Engineer: The target is prefoldin subunit 4 from Protostomia: MMASAGSAQNVGKGSFKPDSDVHITYEDQEKINRFARHNARLEELKEELKGKETDLRNIGDAEEELILVDSSGEDIPCLMGEVFVYQDGDRTQSMLERMKERLRGQVDALKGQCKEVQEAMSALKTQLYAKFGDNINLEPDEE

The starting minibinder is: SSFSPADEKELERLKKEFEEAPKEIEEPELREALIIVKNVLKRPTPGLLKAARKLLDIIIREAAQ

Here is the predicted structure of the unmutated complex.
């Protein structure tokens, strides 16, 4: 049974022209809702990806600072004691490398998830534009 | 090579942020990073403060997730 559709509705990033006399079916509304959910998910993924890339940059910066301290010939007798300075230095470098590897994996996974969501959105976009043409806007705001 | 006034201000900011940072962290690497920051704050140098700043920023951001 097809649900009766009324006037055009705003669906987040997807929207119909104001005052358009568009008839939409229940199935059309479902596709519009899925597009809006995917768009919201994509924005969440992009923000998470940005955060992970910032973390990777900060790890690299921390590594550089620790290398500079080590190469400066500074006397750091109290960093963690004489024995702990050498052991904790190697442990610190190993920890930073493990953090980088984990974050790189997370970045790759997030990029894959972005791609999957973008492909699903592209498929929905094709279907919705084919039916509604200029009456629907599914493009992100550039400005 | 010694502490500048800017380094002293940064040390004070890091101490405050460290005290406000989450202490119940399950991720092992973040826990180790927090320990490193704690140790730097005990016996800071200008170079170690820069490293501690970057590590603490990671801890705060990752713990907010």
């Amino acid at each position: 049974m097809m649900a009766s559709a009324g006037s055009a509705q705003n669906v987040g990033k997807g929207s119909f022209k104001p005052d358009s006399d568009v008839h939409i079916t229940y199935e059309d509304q479902e596709k519009i809702n899925r597009f809006a959910r995917h768009n919201a998910r994509l924005e969440e993924l992009k923000e998470e990806l940005k955060g992970k890339e910032t973390d990777l940059r900060n790890i690299g910066d921390a590594e550089e600072e620790l290398i500079l301290v080590d190469s400066s010939g500074e006397d750091i007798p109290c960093l963690m004691g004489e024995v702990f300075v050498y052991q904790d230095g190697d442990r610190t470098q190993s920890m930073l490398e493990r953090m980088k590897e984990r974050l790189r994996g997370q970045v790759d996974a997030l990029k894959g998830q972005c791609k999957e969501v973008q492909e699903a959105m592209s498929a929905l976009k094709t279907q919705l534009y084919a039916k509604f043409g200029d009456n629907i806007n599914l493009e992100p705001d550039e400005e | 090579s010694s502490f500048s006034p800017a380094d002293e201000k940064e040390l004070e900011r890091l101490k405050k942020e460290f005290e406000e940072a989450p202490k119940e962290i399950e991720e092992p690497e973040l826990r180790e990073a927090l320990i490193i920051v704690k140790n730097v704050l005990k016996r800071p140098t200008p170079g170690l403060l820069k490293a501690a700043r970057k590590l603490l920023d990671i801890i705060i951001r990752e713990a907010a997730q």

Analyst: All structures and effects here come from comparing computed models of the interface, not from measurements.

Engineer: With the starting design as the reference, what does L11Y do?

Analyst: Binder L11, in helix 1, has no consistent target contact. The mutant is predicted to bind much more weakly and cannot be placed reliably on the target. The contacts don't explain this, though tyrosine might disturb the binder's own fold.

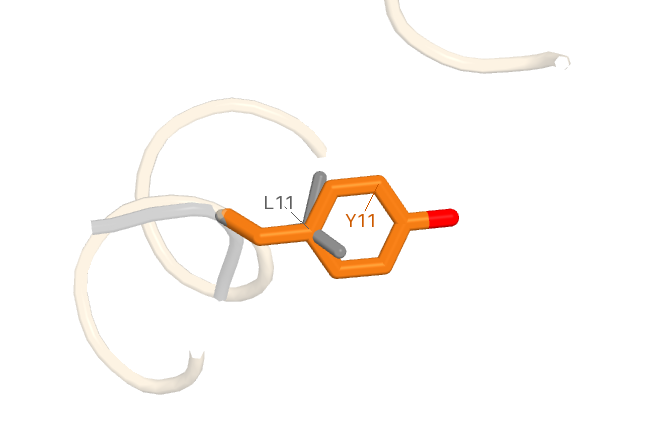
L11Y, with the old side chain in gray and the new in orange; target residues, otherwise blue, are too distant to appear. Dashes in these pictures mark polar contacts in a single prediction; the text counts only contacts that most of the models share.

Engineer: What about K50I, in helix 3?

Analyst: K50 rests against target E65. Predicted binding is weaker. Isoleucine still meets E65, while binder A51 gains contact with target A62 and binder E62 loses its packing with target D55. A positive side chain probably suits the acidic E65 better than a hydrophobic one.

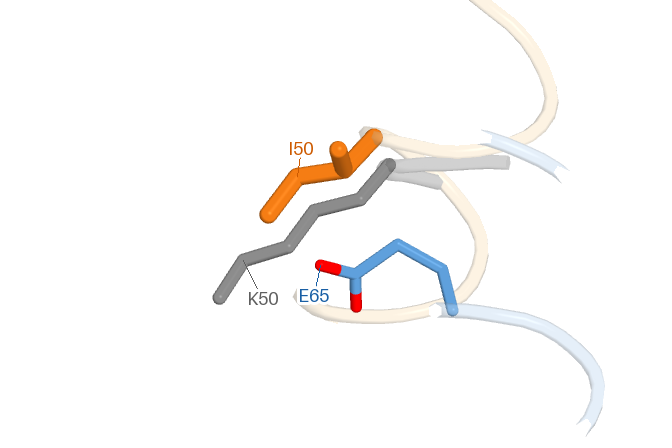
K50I beside target E65.

Engineer: And reversing a charge in helix 2, with E29R?

Analyst: E29 lies against target M95 and M99 and forms a salt bridge with R98. Predicted binding is far weaker, and no reliable bound arrangement emerges. Arginine likely turns attraction to R98 into repulsion.

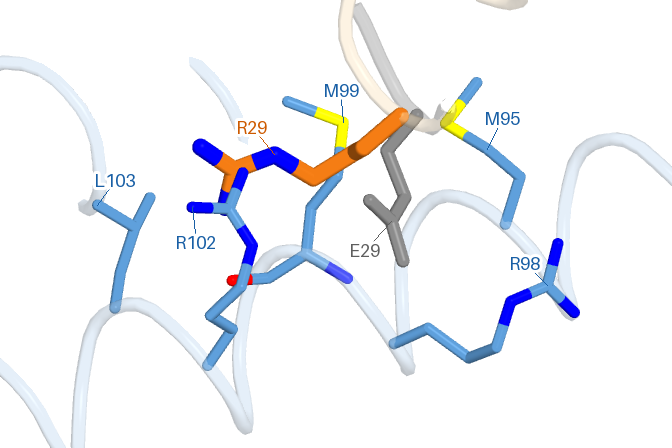
E29R laid onto the reference pose, with target M95, R98, M99, R102 and L103.

Engineer: How does E27Q fare?

Analyst: E27, in a loop, forms a salt bridge with target R102. This mutant is predicted to bind far more weakly. Glutamine makes no lasting target contact. Since it is about the size of glutamate, the missing charge is the likely cause.

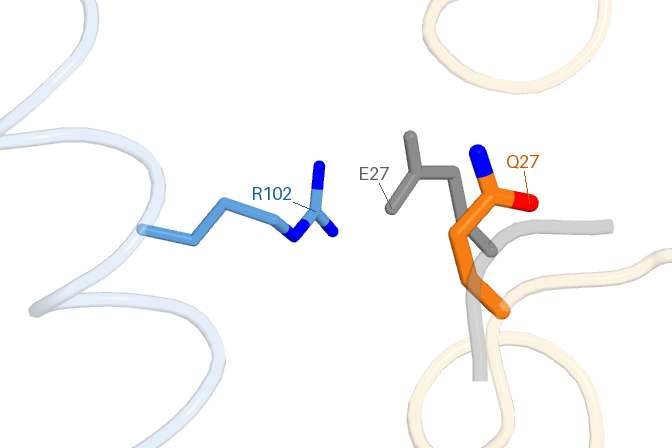
E27Q with target R102.

Engineer: What happens with E62R, in helix 3?

Analyst: E62 pairs with target K52 but also lies against the like-charged target D55. Predicted binding is weaker. Arginine now puts a positive charge near K52, and binder R61 loses its packing with D55. The substitution seems to swap one repulsion for another while giving up a salt bridge.

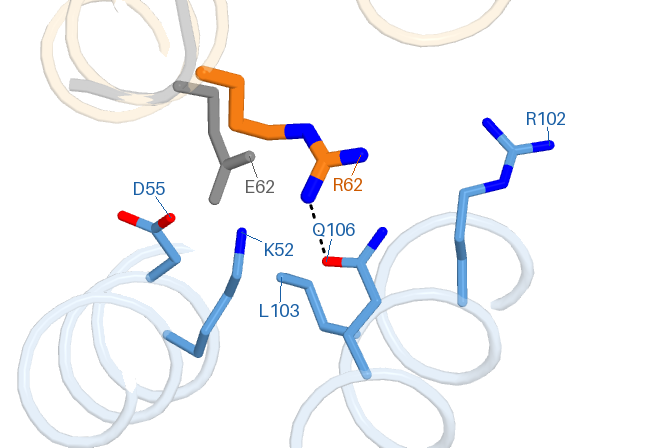
E62R among target K52, D55, R102, L103 and Q106.

Engineer: And L55V, on the same helix?

Analyst: Binder L55 sits against target A62. The mutant is predicted to bind much more weakly. Valine only grazes target A62, M95 and L96, so it is probably too short to fill this hydrophobic patch. New contacts elsewhere, including binder I58 with target M99, don't compensate.

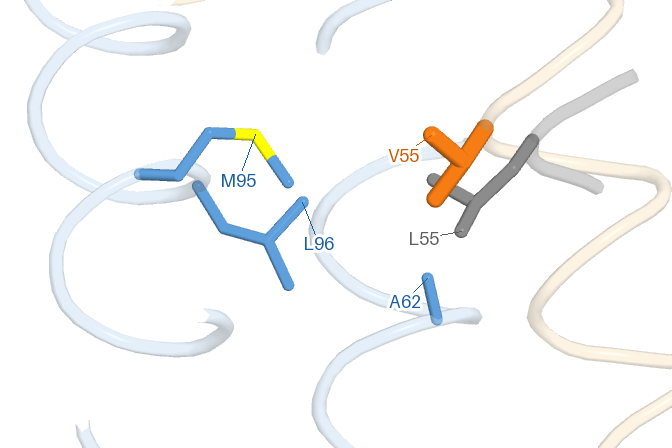
L55V with target A62, M95 and L96.

Engineer: What does L55F do there?

Analyst: It replaces the same leucine on target A62, and predicted binding is weaker. Phenylalanine reaches target L66 and L96 as well as A62, so the contacts alone don't explain the loss. A rigid ring may fit the space less comfortably.

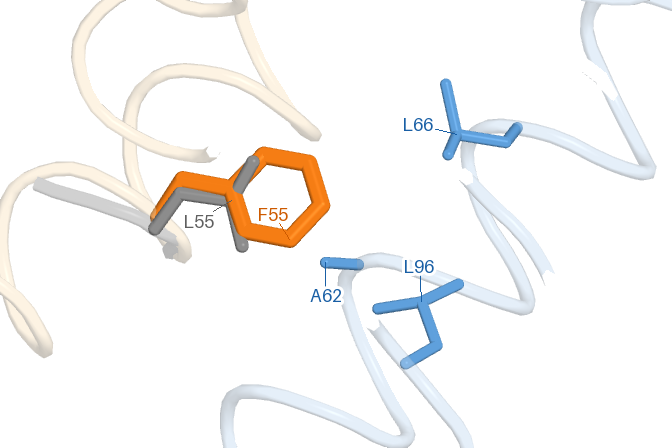
L55F with target A62, L66 and L96.

Engineer: How about E32D, in helix 2?

Analyst: E32 touches target M95 and forms a salt bridge with R98. The mutant is predicted to bind more weakly. Aspartate keeps both interactions, leaving the cause unclear, although its shorter reach could worsen their geometry.

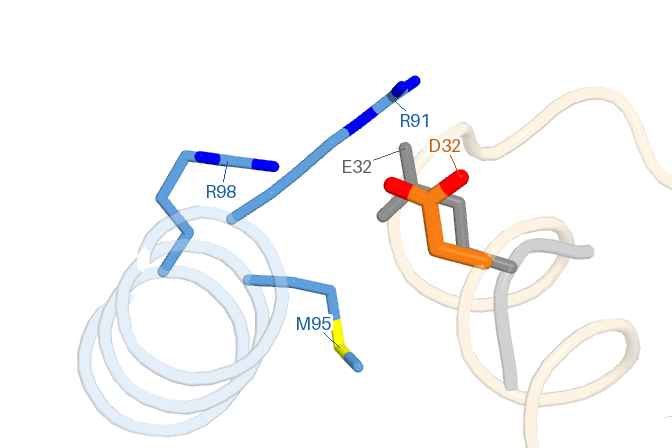
E32D near target R91, M95 and R98.

Engineer: And I36S, a turn further along?

Analyst: I36 makes only light contact with target T92 and M95. Predicted binding is far weaker. Serine just brushes M95, and a new salt bridge from binder E62 to target R102 doesn't offset the loss. Isoleucine's hydrophobic bulk may support the interface or the binder's fold more than its contacts suggest.

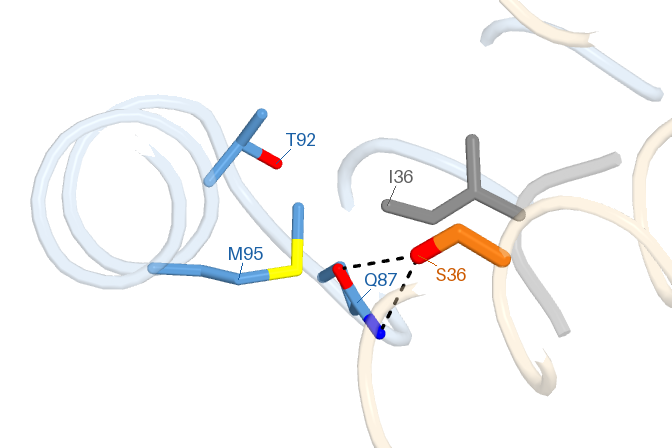
I36S with target Q87, T92 and M95.

Engineer: What comes of E62Q?

Analyst: This is again the glutamate that pairs with target K52 while crowding D55. The mutant is predicted to bind more tightly and becomes the reference. Glutamine gives up the salt bridge and hydrogen-bonds to D55. Between opposite target charges, a neutral amide probably avoids the repulsion that both glutamate and arginine meet.

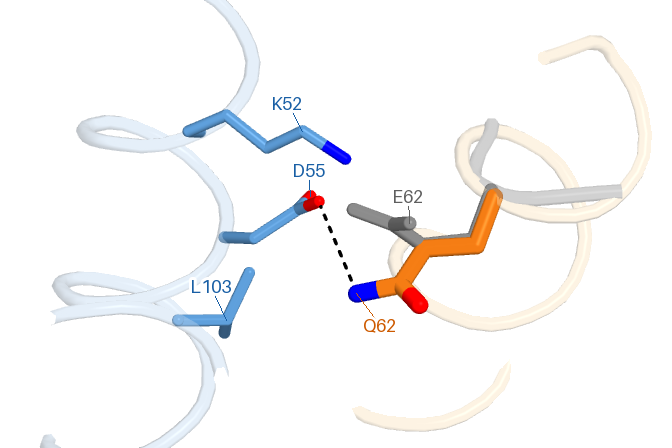
E62Q with target K52, D55 and L103.

Engineer: With E62Q carried forward, what does G47E do?

Analyst: G47, in helix 3, is just within reach of target E65 and V69. Predicted binding is much weaker. Glutamate has the same faint contacts, so they offer no clear explanation. Added bulk, or negative charge near E65, may be responsible.

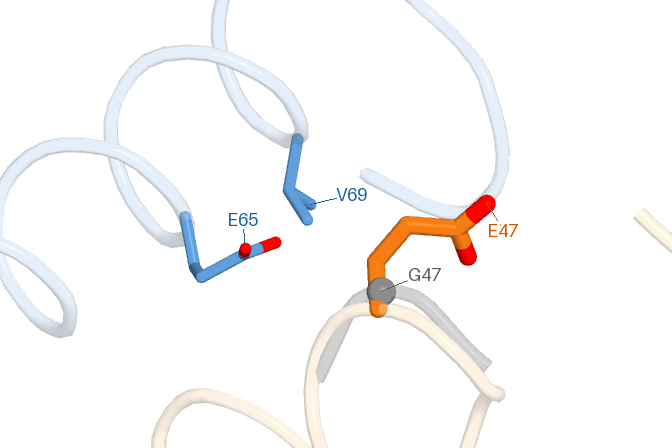
G47E beside target E65 and V69.

Engineer: And V40E, in helix 2?

Analyst: V40 lightly touches target L79. The mutant is predicted to bind more weakly. Glutamate ends up near target D88, and binder L48 loses contact with target V69. Repulsion between the two acids is a plausible cause.

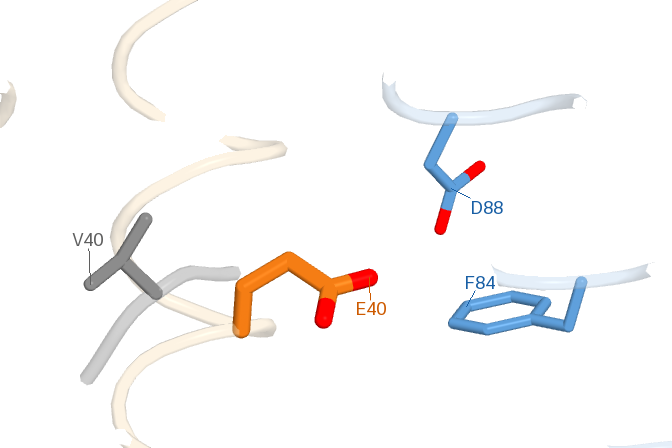
V40E with target F84 and D88, the old binder laid onto the new pose.

Engineer: How does L55I compare?

Analyst: The reference leucine rests on target A62. Predicted binding is essentially unchanged, so leucine stays. Isoleucine keeps that contact, while at target R98, binder E32 gains a salt bridge and binder E29 loses its packing. Taken with valine and phenylalanine, this suggests the site prefers an aliphatic side chain of leucine's size.

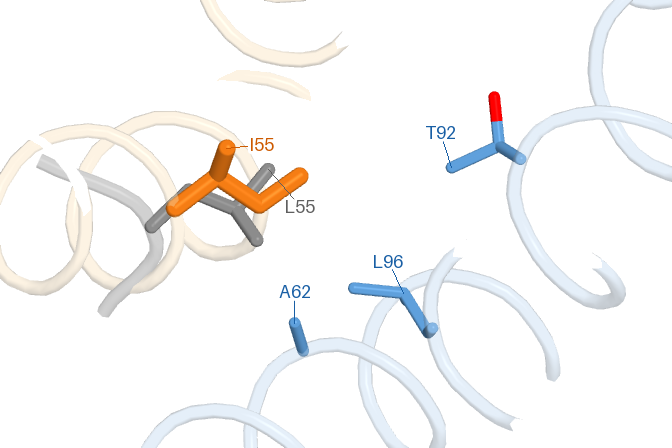
L55I with target A62, T92 and L96.

Engineer: What about A33E, in helix 2?

Analyst: A33 only skims target M95. Predicted binding is stronger, and this mutant becomes the reference. Glutamate lies against target M99 and forms a salt bridge with R102. The binder shifts, bringing its I36, L48 and A51 against target M95, L66 and A62, respectively. Meanwhile, binder E27 loses its bridge to R102, and binder E29 leaves M95 and M99. E33 appears to take over R102 while allowing closer hydrophobic packing.

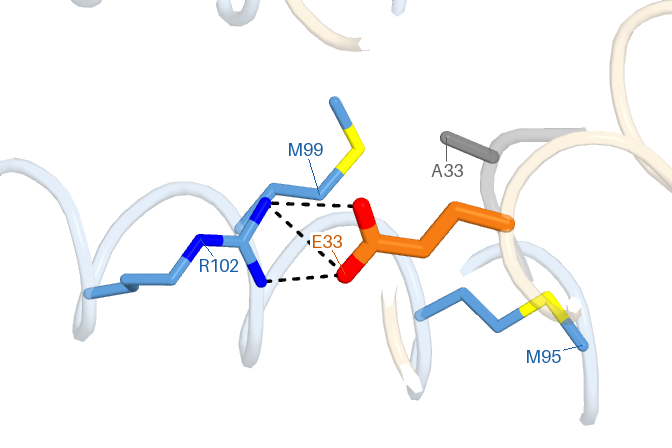
A33E with target M95, M99 and R102, the old binder laid onto the new pose.

Engineer: On the A33E/E62Q reference, what does L55F do?

Analyst: L55 now nestles among target I59, A62, L96 and M99. The mutant is predicted to bind more weakly. Phenylalanine keeps those neighbours and adds target L66. As before, shape seems to matter more than how much the side chain touches.

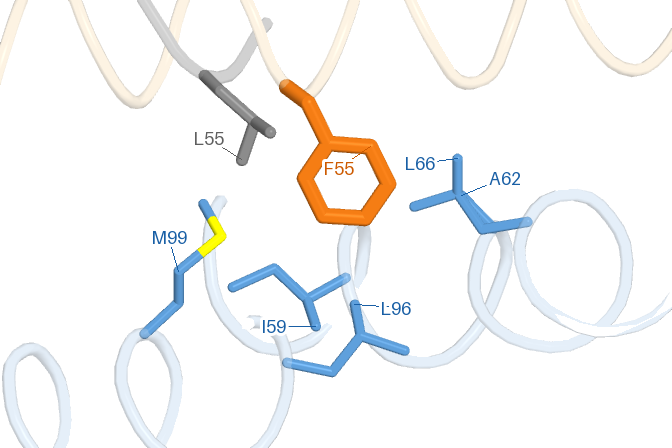
L55F among target I59, A62, L66, L96 and M99.

Engineer: And I58Q, in helix 3?

Analyst: I58 lies against target D55 and I59. Predicted binding is far weaker. Glutamine instead hydrogen-bonds to target R102, and the binder sits differently on the target. Isoleucine's nonpolar packing probably helps hold helix 3 in place.

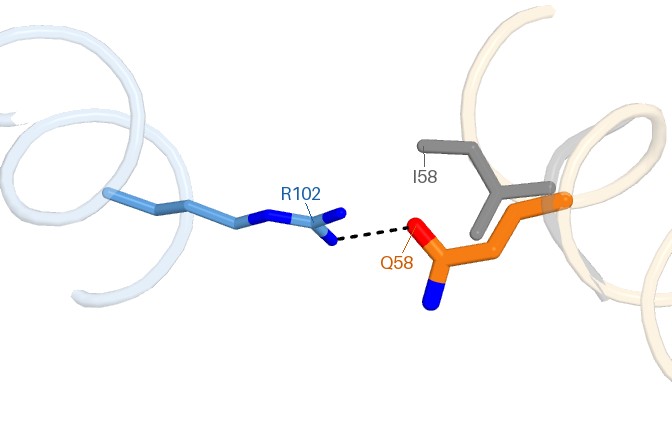
I58Q with target R102, the old binder laid onto the new pose.

Engineer: Which design is best overall?

Analyst: A33E/E62Q, which has a confidently modelled interface and is predicted to bind much more tightly than the start. Its sequence is: SSFSPADEKELERLKKEFEEAPKEIEEPELREELIIVKNVLKRPTPGLLKAARKLLDIIIRQAAQ

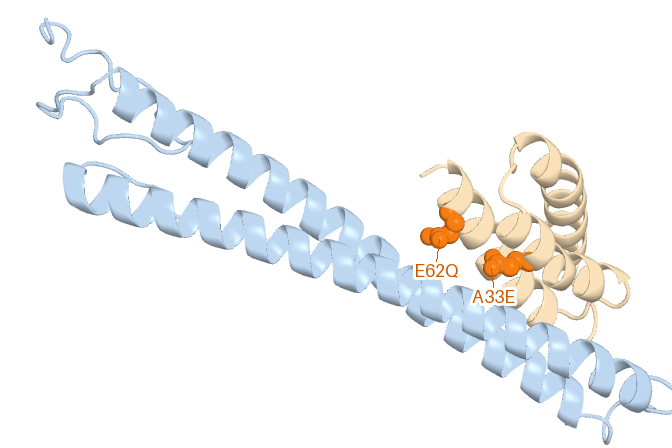
The final complex, with the target in pale blue, the binder in pale orange and the A33E/E62Q side chains as orange spheres.

Engineer: So what does this target want from a binder?

Analyst: The predictions favor a hydrophobic centre flanked by matched charges. On binder helix 3, L48, A51, L55 and I58 cover the target surface around I59, A62, L66, V69 and L96. Position 55 does best with leucine or isoleucine, and 58 prefers isoleucine to glutamine. On binder helix 2, I35 and I36 cover target M95, while glutamates at 32 and 33 engage target R91, R98 and R102.

Along the polar edge, binder K54 and R61 pair with target D61 and D55, and binder Q65 hydrogen-bonds to target K52, though no substitution tests those three. Binder position 62 favors neutral glutamine, which in the final model hydrogen-bonds to target R102 and Q106.

The predictions argue against valine or phenylalanine at binder position 55, polar replacements at 36 or 58, a shorter acid at 32, isoleucine at 50, a charge at 62, glutamate at 40 or 47, and tyrosine at 11. They also favor keeping the acids at 27 and 29, although that evidence comes from before A33E shifts the binder.